The binder covers a helical surface of a polymerase nucleotidyl transferase domain-containing protein from Desulfurobacteriaceae, where nonpolar and aromatic side chains lie among charged ones. The binder is a nanobody (VHH), numbered sequentially along its chain rather than by an antibody scheme. All structures and outcomes described here come from computational prediction, not from measurement.

Target: MGTTGKQSYKTAKSLSEIVNLLLKHKEKLRKEYGVKHLKIFGSYARNEQKEDSDLDILVSLSGKIDLLGFVDLKFYLEEITGLPVDLVSDKGMSPFLKPYIEKHIVEVF

Starting nanobody: EVQLAESGGGLVEPGGSLRLSCAASGRSISDIATGWGRQAPGKQRELVATILNDGSILYVDSVKGRFTISRDNAKNTVYLQMNSLKPEDTAVYYCNAYQRPNAYGRLNSWGQGTQVTVSS

Initially, framework residues Leu47 and Val60 and CDR2 residues Thr50 and Leu58 gather around the target's Leu67. Also in CDR2, Leu52 rests on target Val71, Lys74 and Phe75, and Asp54 forms a salt bridge with that lysine. From CDR3, Tyr98 lies against target Leu68, Asp72 and Phe75 and hydrogen-bonds to the aspartate, while Arg100 covers target Phe75 and Tyr76 and pairs with Glu79. Each variant is built on and compared with the running best, at first this design.

## Variant 1

L58G + Y98F is strongly disfavored by the calculation. No reliable binding mode emerges. Glycine removes the CDR2 side chain that lay on target Leu67 and Phe70, while phenylalanine keeps the ring at 98 but lacks the hydroxyl that bonded to target Asp72. This pair alone cannot show which loss matters more.

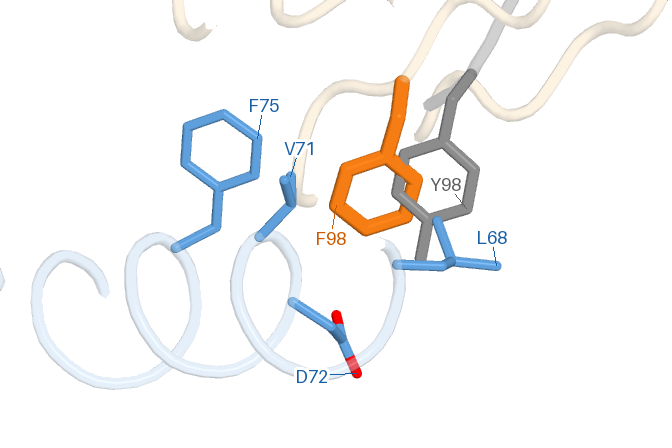
Y98F beside target Leu68, Val71, Asp72 and Phe75, with the old side chain in gray, the new one in orange and target residues in blue. Throughout, dashed lines are the polar contacts of just the one model drawn; some don't hold up in repeat predictions, and the text doesn't count them.

## Variant 2

With L52I + R100Y, predicted affinity falls sharply, and the nanobody's placement becomes uncertain. Isoleucine branches closer to the backbone than leucine and may sit less well on target Val71, Lys74 and Phe75. Tyrosine at 100 cannot reproduce the salt bridge to target Glu79.

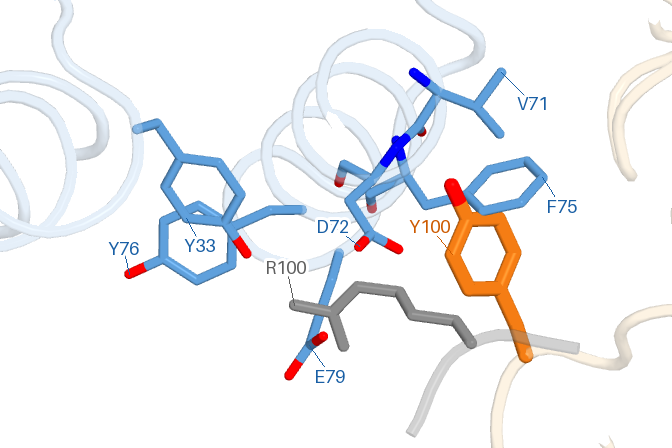
R100Y, overlaid on the earlier pose, near target Tyr33, Asp72, Phe75, Tyr76 and Glu79.

## Variant 3

Y98W + R100S is computed to be unfavorable, and yields no trustworthy pose. Tryptophan may be too bulky for the space between target Leu68 and Phe75. Serine lacks both the reach to cover target Tyr76 and the charge to pair with Glu79.

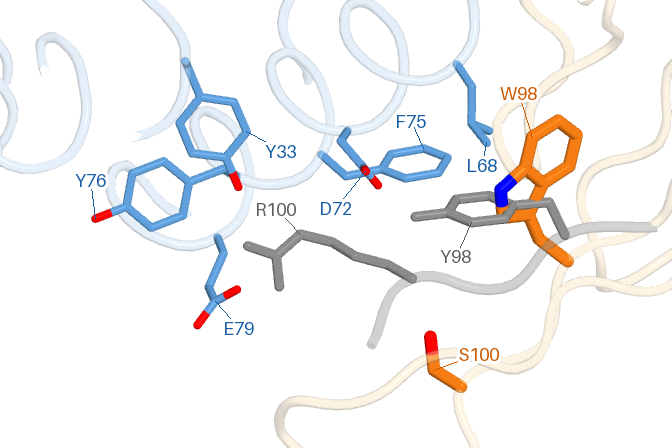
Y98W + R100S, overlaid on the earlier pose, with target Leu68, Asp72, Phe75, Tyr76 and Glu79.

## Variant 4

I29V leaves predicted affinity essentially unchanged. Neither side chain at this CDR1 position makes a persistent contact with the target, so trimming a carbon plausibly matters little. The starting design remains the running best.

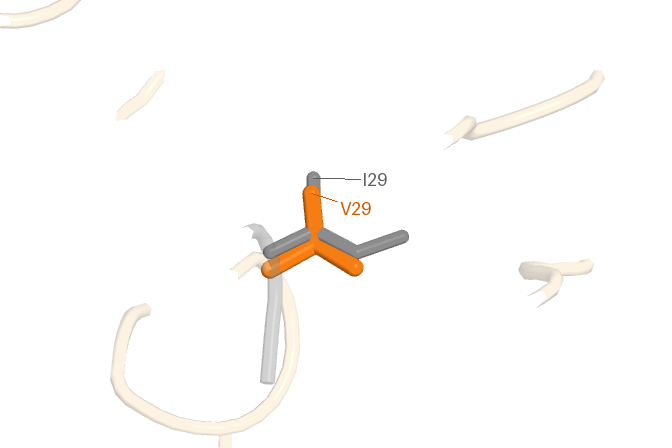
I29V, with no target residue near enough to draw.

## Variant 5

With Y98F + P101I, the modelled interface improves greatly, and this becomes the running best. Phe98 keeps the ring's contacts with target Leu68, Asp72 and Phe75 without the hydrogen bond. Ile101 only grazes target Glu79, where proline made no lasting contact.

Other contacts shift. The binder's Arg100 now pairs with target Asp72 and hydrogen-bonds to Tyr33, though it nears the like-charged Lys28. The backbone of binder Ala103 bonds to that lysine, and Asp54 loses its salt bridge to target Lys74. Removing proline may let CDR3 settle differently, but neither mutation is tested alone. Since Phe98 is accommodated here, L58G becomes the likelier liability in variant 1.

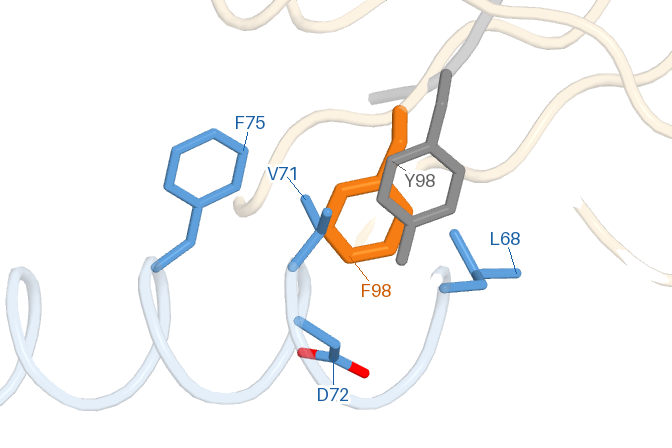
Y98F with target Leu68, Val71, Asp72 and Phe75.

## Variant 6

L58F + Y59F is computed to be roughly neutral and is not retained. In CDR2, position 58 trades contact with target Leu67 for Phe70, and position 59 still just brushes Leu67. The binder's Asp54 regains its salt bridge to target Lys74 with no net benefit, suggesting that this pairing is not decisive.

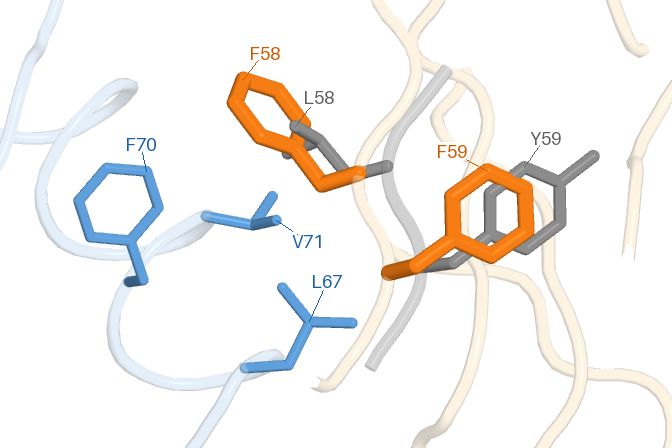
L58F + Y59F with target Leu67, Phe70 and Val71.

## Variant 7

The calculation heavily disfavors F98K + A103F, and finds no dependable pose. Lysine could in principle pair with target Asp72, but it replaces a ring that lay on nonpolar Leu68 and Phe75. Phenylalanine adds bulk at 103, where the backbone bonded to target Lys28. Either could be responsible.

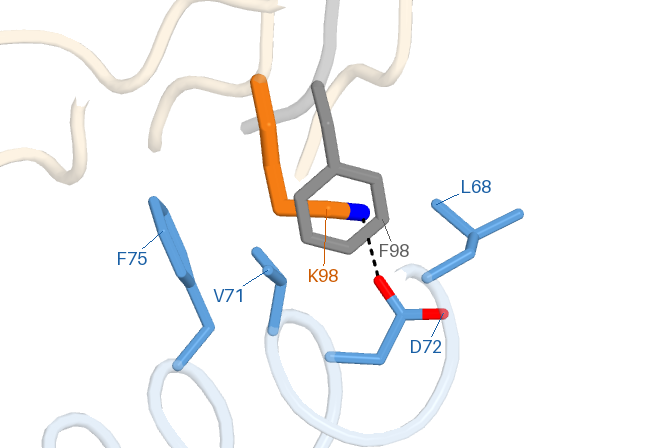
F98K with target Leu68, Val71, Asp72 and Phe75.

## Variant 8

R100K + A103N lowers predicted affinity, and the nanobody shifts on the target. Lys100 still touches target Phe75 but pairs with Glu78, abandoning Tyr33, Asp72 and Tyr76. Asn103 merely skims target Glu79, without the backbone bond to Lys28, and binder Arg106 leaves target Asp72. New CDR2 contacts, from Asn53 to target Lys74 and Leu58 to Phe70, do not compensate, and Asp54 approaches the target's like-charged Asp86. Charge alone may be insufficient at 100, since arginine's flat guanidinium group can bond to several partners at once.

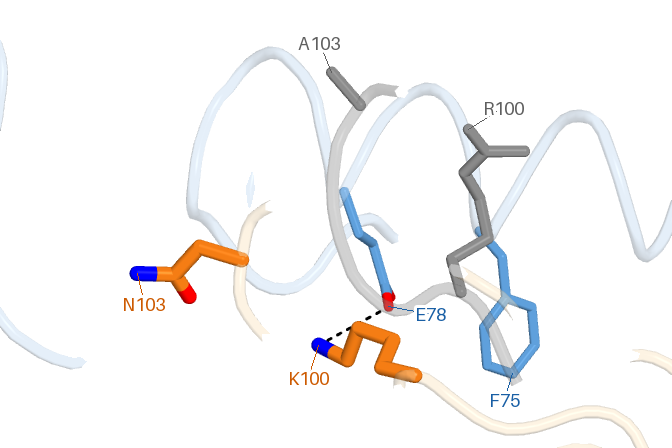
R100K + A103N with target Phe75 and Glu78, the old binder overlaid on the new pose.

## Variant 9

The modelled interface deteriorates markedly with T50V. Valine has nearly the shape of threonine and still lies against target Leu67, so the contacts do not explain the loss. The hydroxyl may have a role within the nanobody itself.

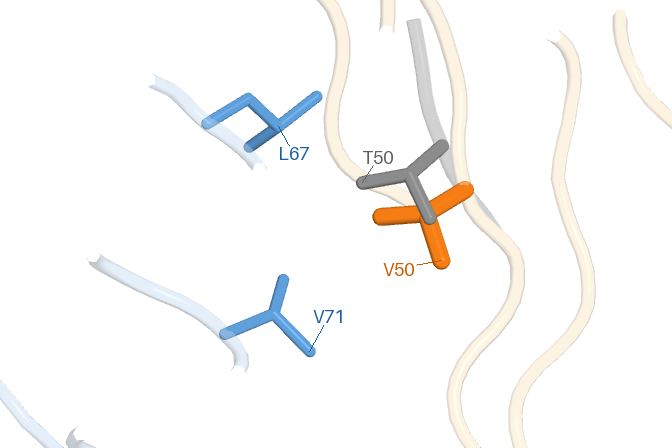
T50V with target Leu67 and Val71.

## Variant 10

For R100I + N102R, predicted affinity drops steeply and no well-defined complex is obtained. Isoleucine can make neither the salt bridge to target Asp72 nor the hydrogen bond to Tyr33. An arginine at 102, where asparagine lightly touched target Glu79, does not rescue the design.

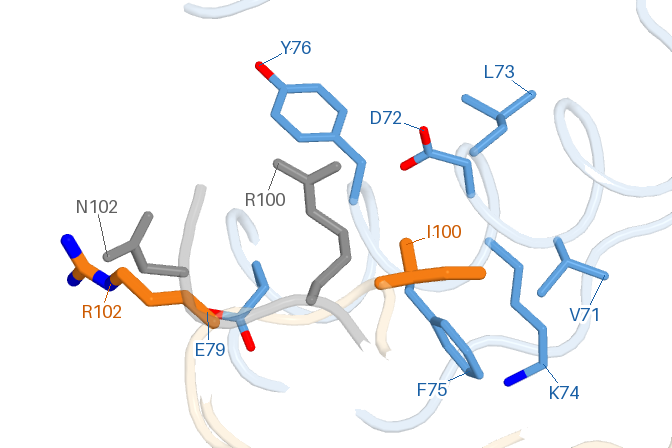
R100I + N102R, overlaid on the earlier pose, with target Asp72, Phe75, Tyr76 and Glu79.

## Variant 11

T50D + F98V is computed to be highly unfavorable, leaving the pose unresolved. Aspartate puts a charge beside nonpolar target Leu67, and valine is probably too short to span target Leu68 and Phe75 as the ring does.

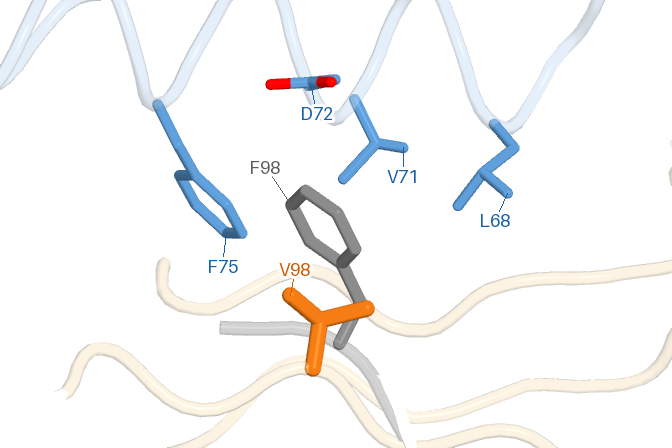
F98V, overlaid on the earlier pose, with target Leu68, Val71, Asp72 and Phe75.

## Variant 12

I101H is disfavored by the calculation. Histidine, like isoleucine, has only marginal contact with target Glu79. However, binder Ala103 loses its backbone bond to target Lys28, while Arg100 gains a salt bridge to Glu79, as in the starting design. Position 101 therefore seems to act through the conformation of CDR3.

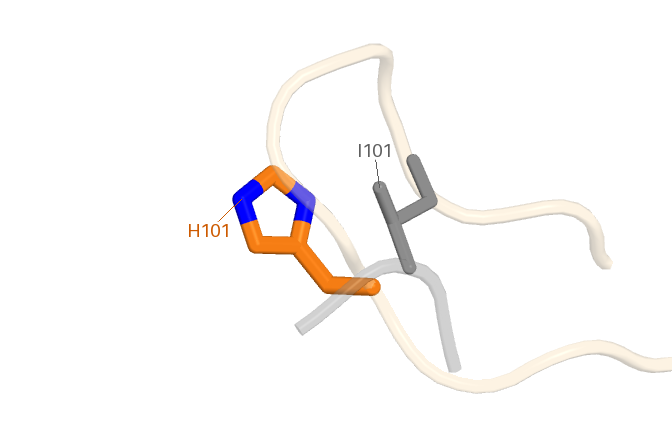
I101H, with no target residue within drawing range.

## Variant 13

G105S raises predicted affinity and is carried into the running best. Neither residue contacts the target consistently, so the gain has no direct explanation at the interface. Serine allows fewer backbone conformations than glycine and may steady CDR3.

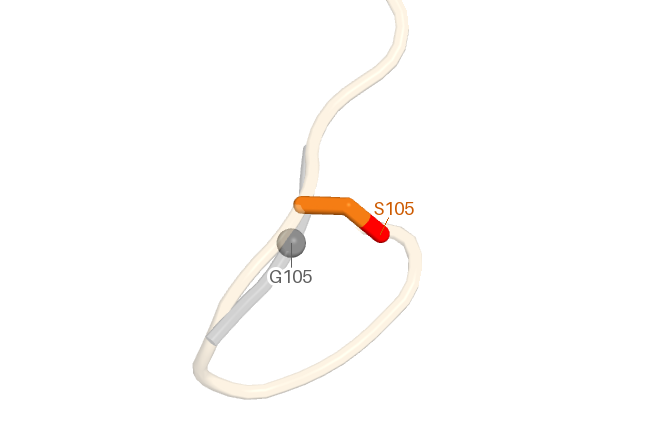
G105S, with no target residue close enough to show.

## Variant 14

With T50M + D54N, the modelled interface deteriorates substantially. Met50 reaches past target Leu67 to Leu68 and Val71, and binder Leu52 gains contact with target Phe75, but Phe98 loses its contact with target Val71. Asn54 gives up aspartate's faint contact with target Lys74. Methionine may crowd the neighboring ring and, like valine, lacks threonine's hydroxyl, although D54N could also contribute.

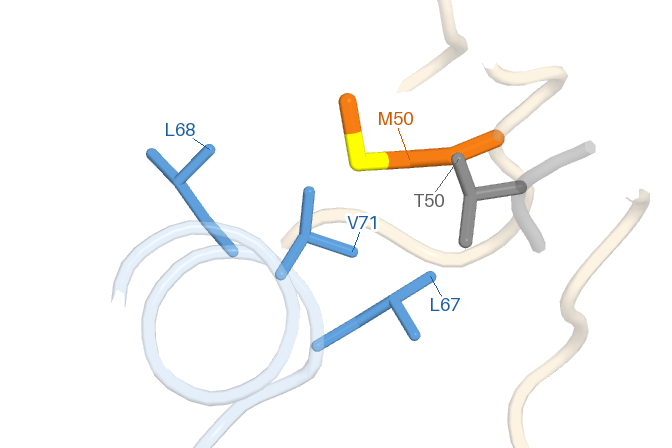
T50M with target Leu67, Leu68 and Val71.

## Variant 15

R100V + A103D brings a large fall in predicted affinity, with no credible placement of the nanobody. Valine cannot supply arginine's polar bonds to target Tyr33 and Asp72. Aspartate at 103 might attract target Lys28, but it would probably also lie near the acidic Glu79.

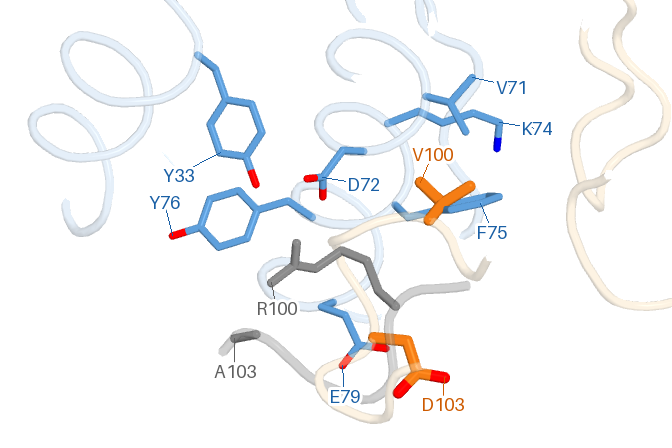
R100V + A103D, overlaid on the earlier pose, with target Tyr33, Asp72, Phe75, Tyr76 and Glu79.

## Variant 16

Y59R + F98R is strongly disfavored by the calculation, and the binding mode is again indeterminate. Tyr59 was only at the fringe of target Leu67, whereas Phe98 lay across target Leu68, Val71, Asp72 and Phe75. Placing a charge in that largely nonpolar site is the more probable cause, echoing F98K.

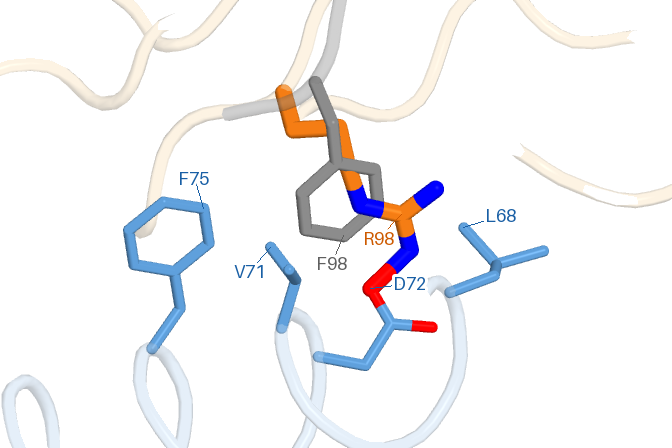
F98R with target Leu68, Val71, Asp72 and Phe75.

## Variant 17

S28T + A103L is computed to be favorable, and both mutations are kept. Binder position 28, in CDR1, has no stable target contact before or after. Leu103 preserves the backbone bond to target Lys28 and adds packing against Tyr76, Glu79 and Ile80. This extra coverage is the likelier source of the gain, although it is not tested separately.

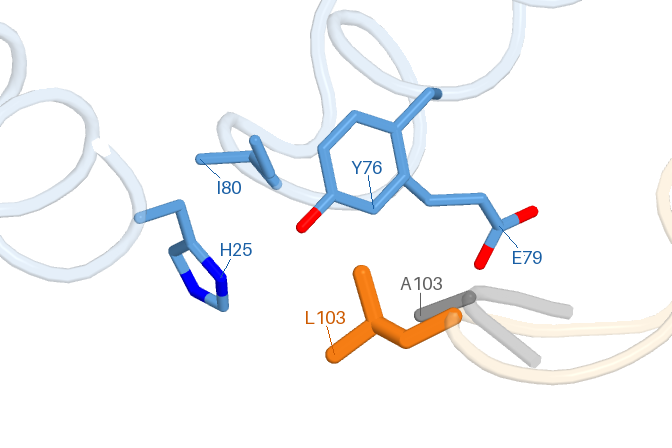
A103L with target His25, Tyr76, Glu79 and Ile80.

## Resulting design

The best design overall is variant 17, carrying S28T + Y98F + P101I + A103L + G105S. Its interface is modelled with confidence, and its predicted affinity is far above that of the starting design.

Final nanobody: EVQLAESGGGLVEPGGSLRLSCAASGRTISDIATGWGRQAPGKQRELVATILNDGSILYVDSVKGRFTISRDNAKNTVYLQMNSLKPEDTAVYYCNAFQRINLYSRLNSWGQGTQVTVSS

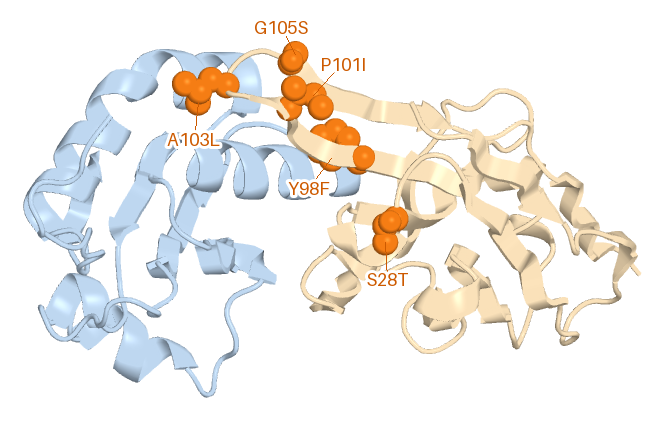
The final complex, with the target in pale blue, the binder in pale orange and side chains that differ from the start as orange spheres.

## What the predictions favor

The predictions favor nonpolar cover along the target helix from Leu67 to Phe75. Binder Leu47, Leu58 and Val60 gather at target Leu67, Leu52 meets Val71 and Lys74, and Ala33 meets Phe75. Position 58 accepts leucine or phenylalanine, while glycine appears costly. Threonine is preferred at 50, for reasons the contacts leave unclear.

In CDR3, position 98 suits a phenyl ring spanning target Leu68, Val71, Asp72 and Phe75. Position 100 suits arginine, which bonds to target Tyr33 and Asp72 while lying on Phe75 and Tyr76; binder Arg106 engages the same polar pair. Leucine at 103 extends the interface to target Ile80 while its backbone holds Lys28. Isoleucine at 101 and serine at 105 are favored despite little or no contact, perhaps because they shape the loop.

The calculations argue against charged, small or oversized side chains at 98, against replacing Arg100 even with lysine, and against altering Thr50. The evidence at 98 and 100 comes entirely from paired mutations, so it rests on the recurring pattern rather than on any single variant.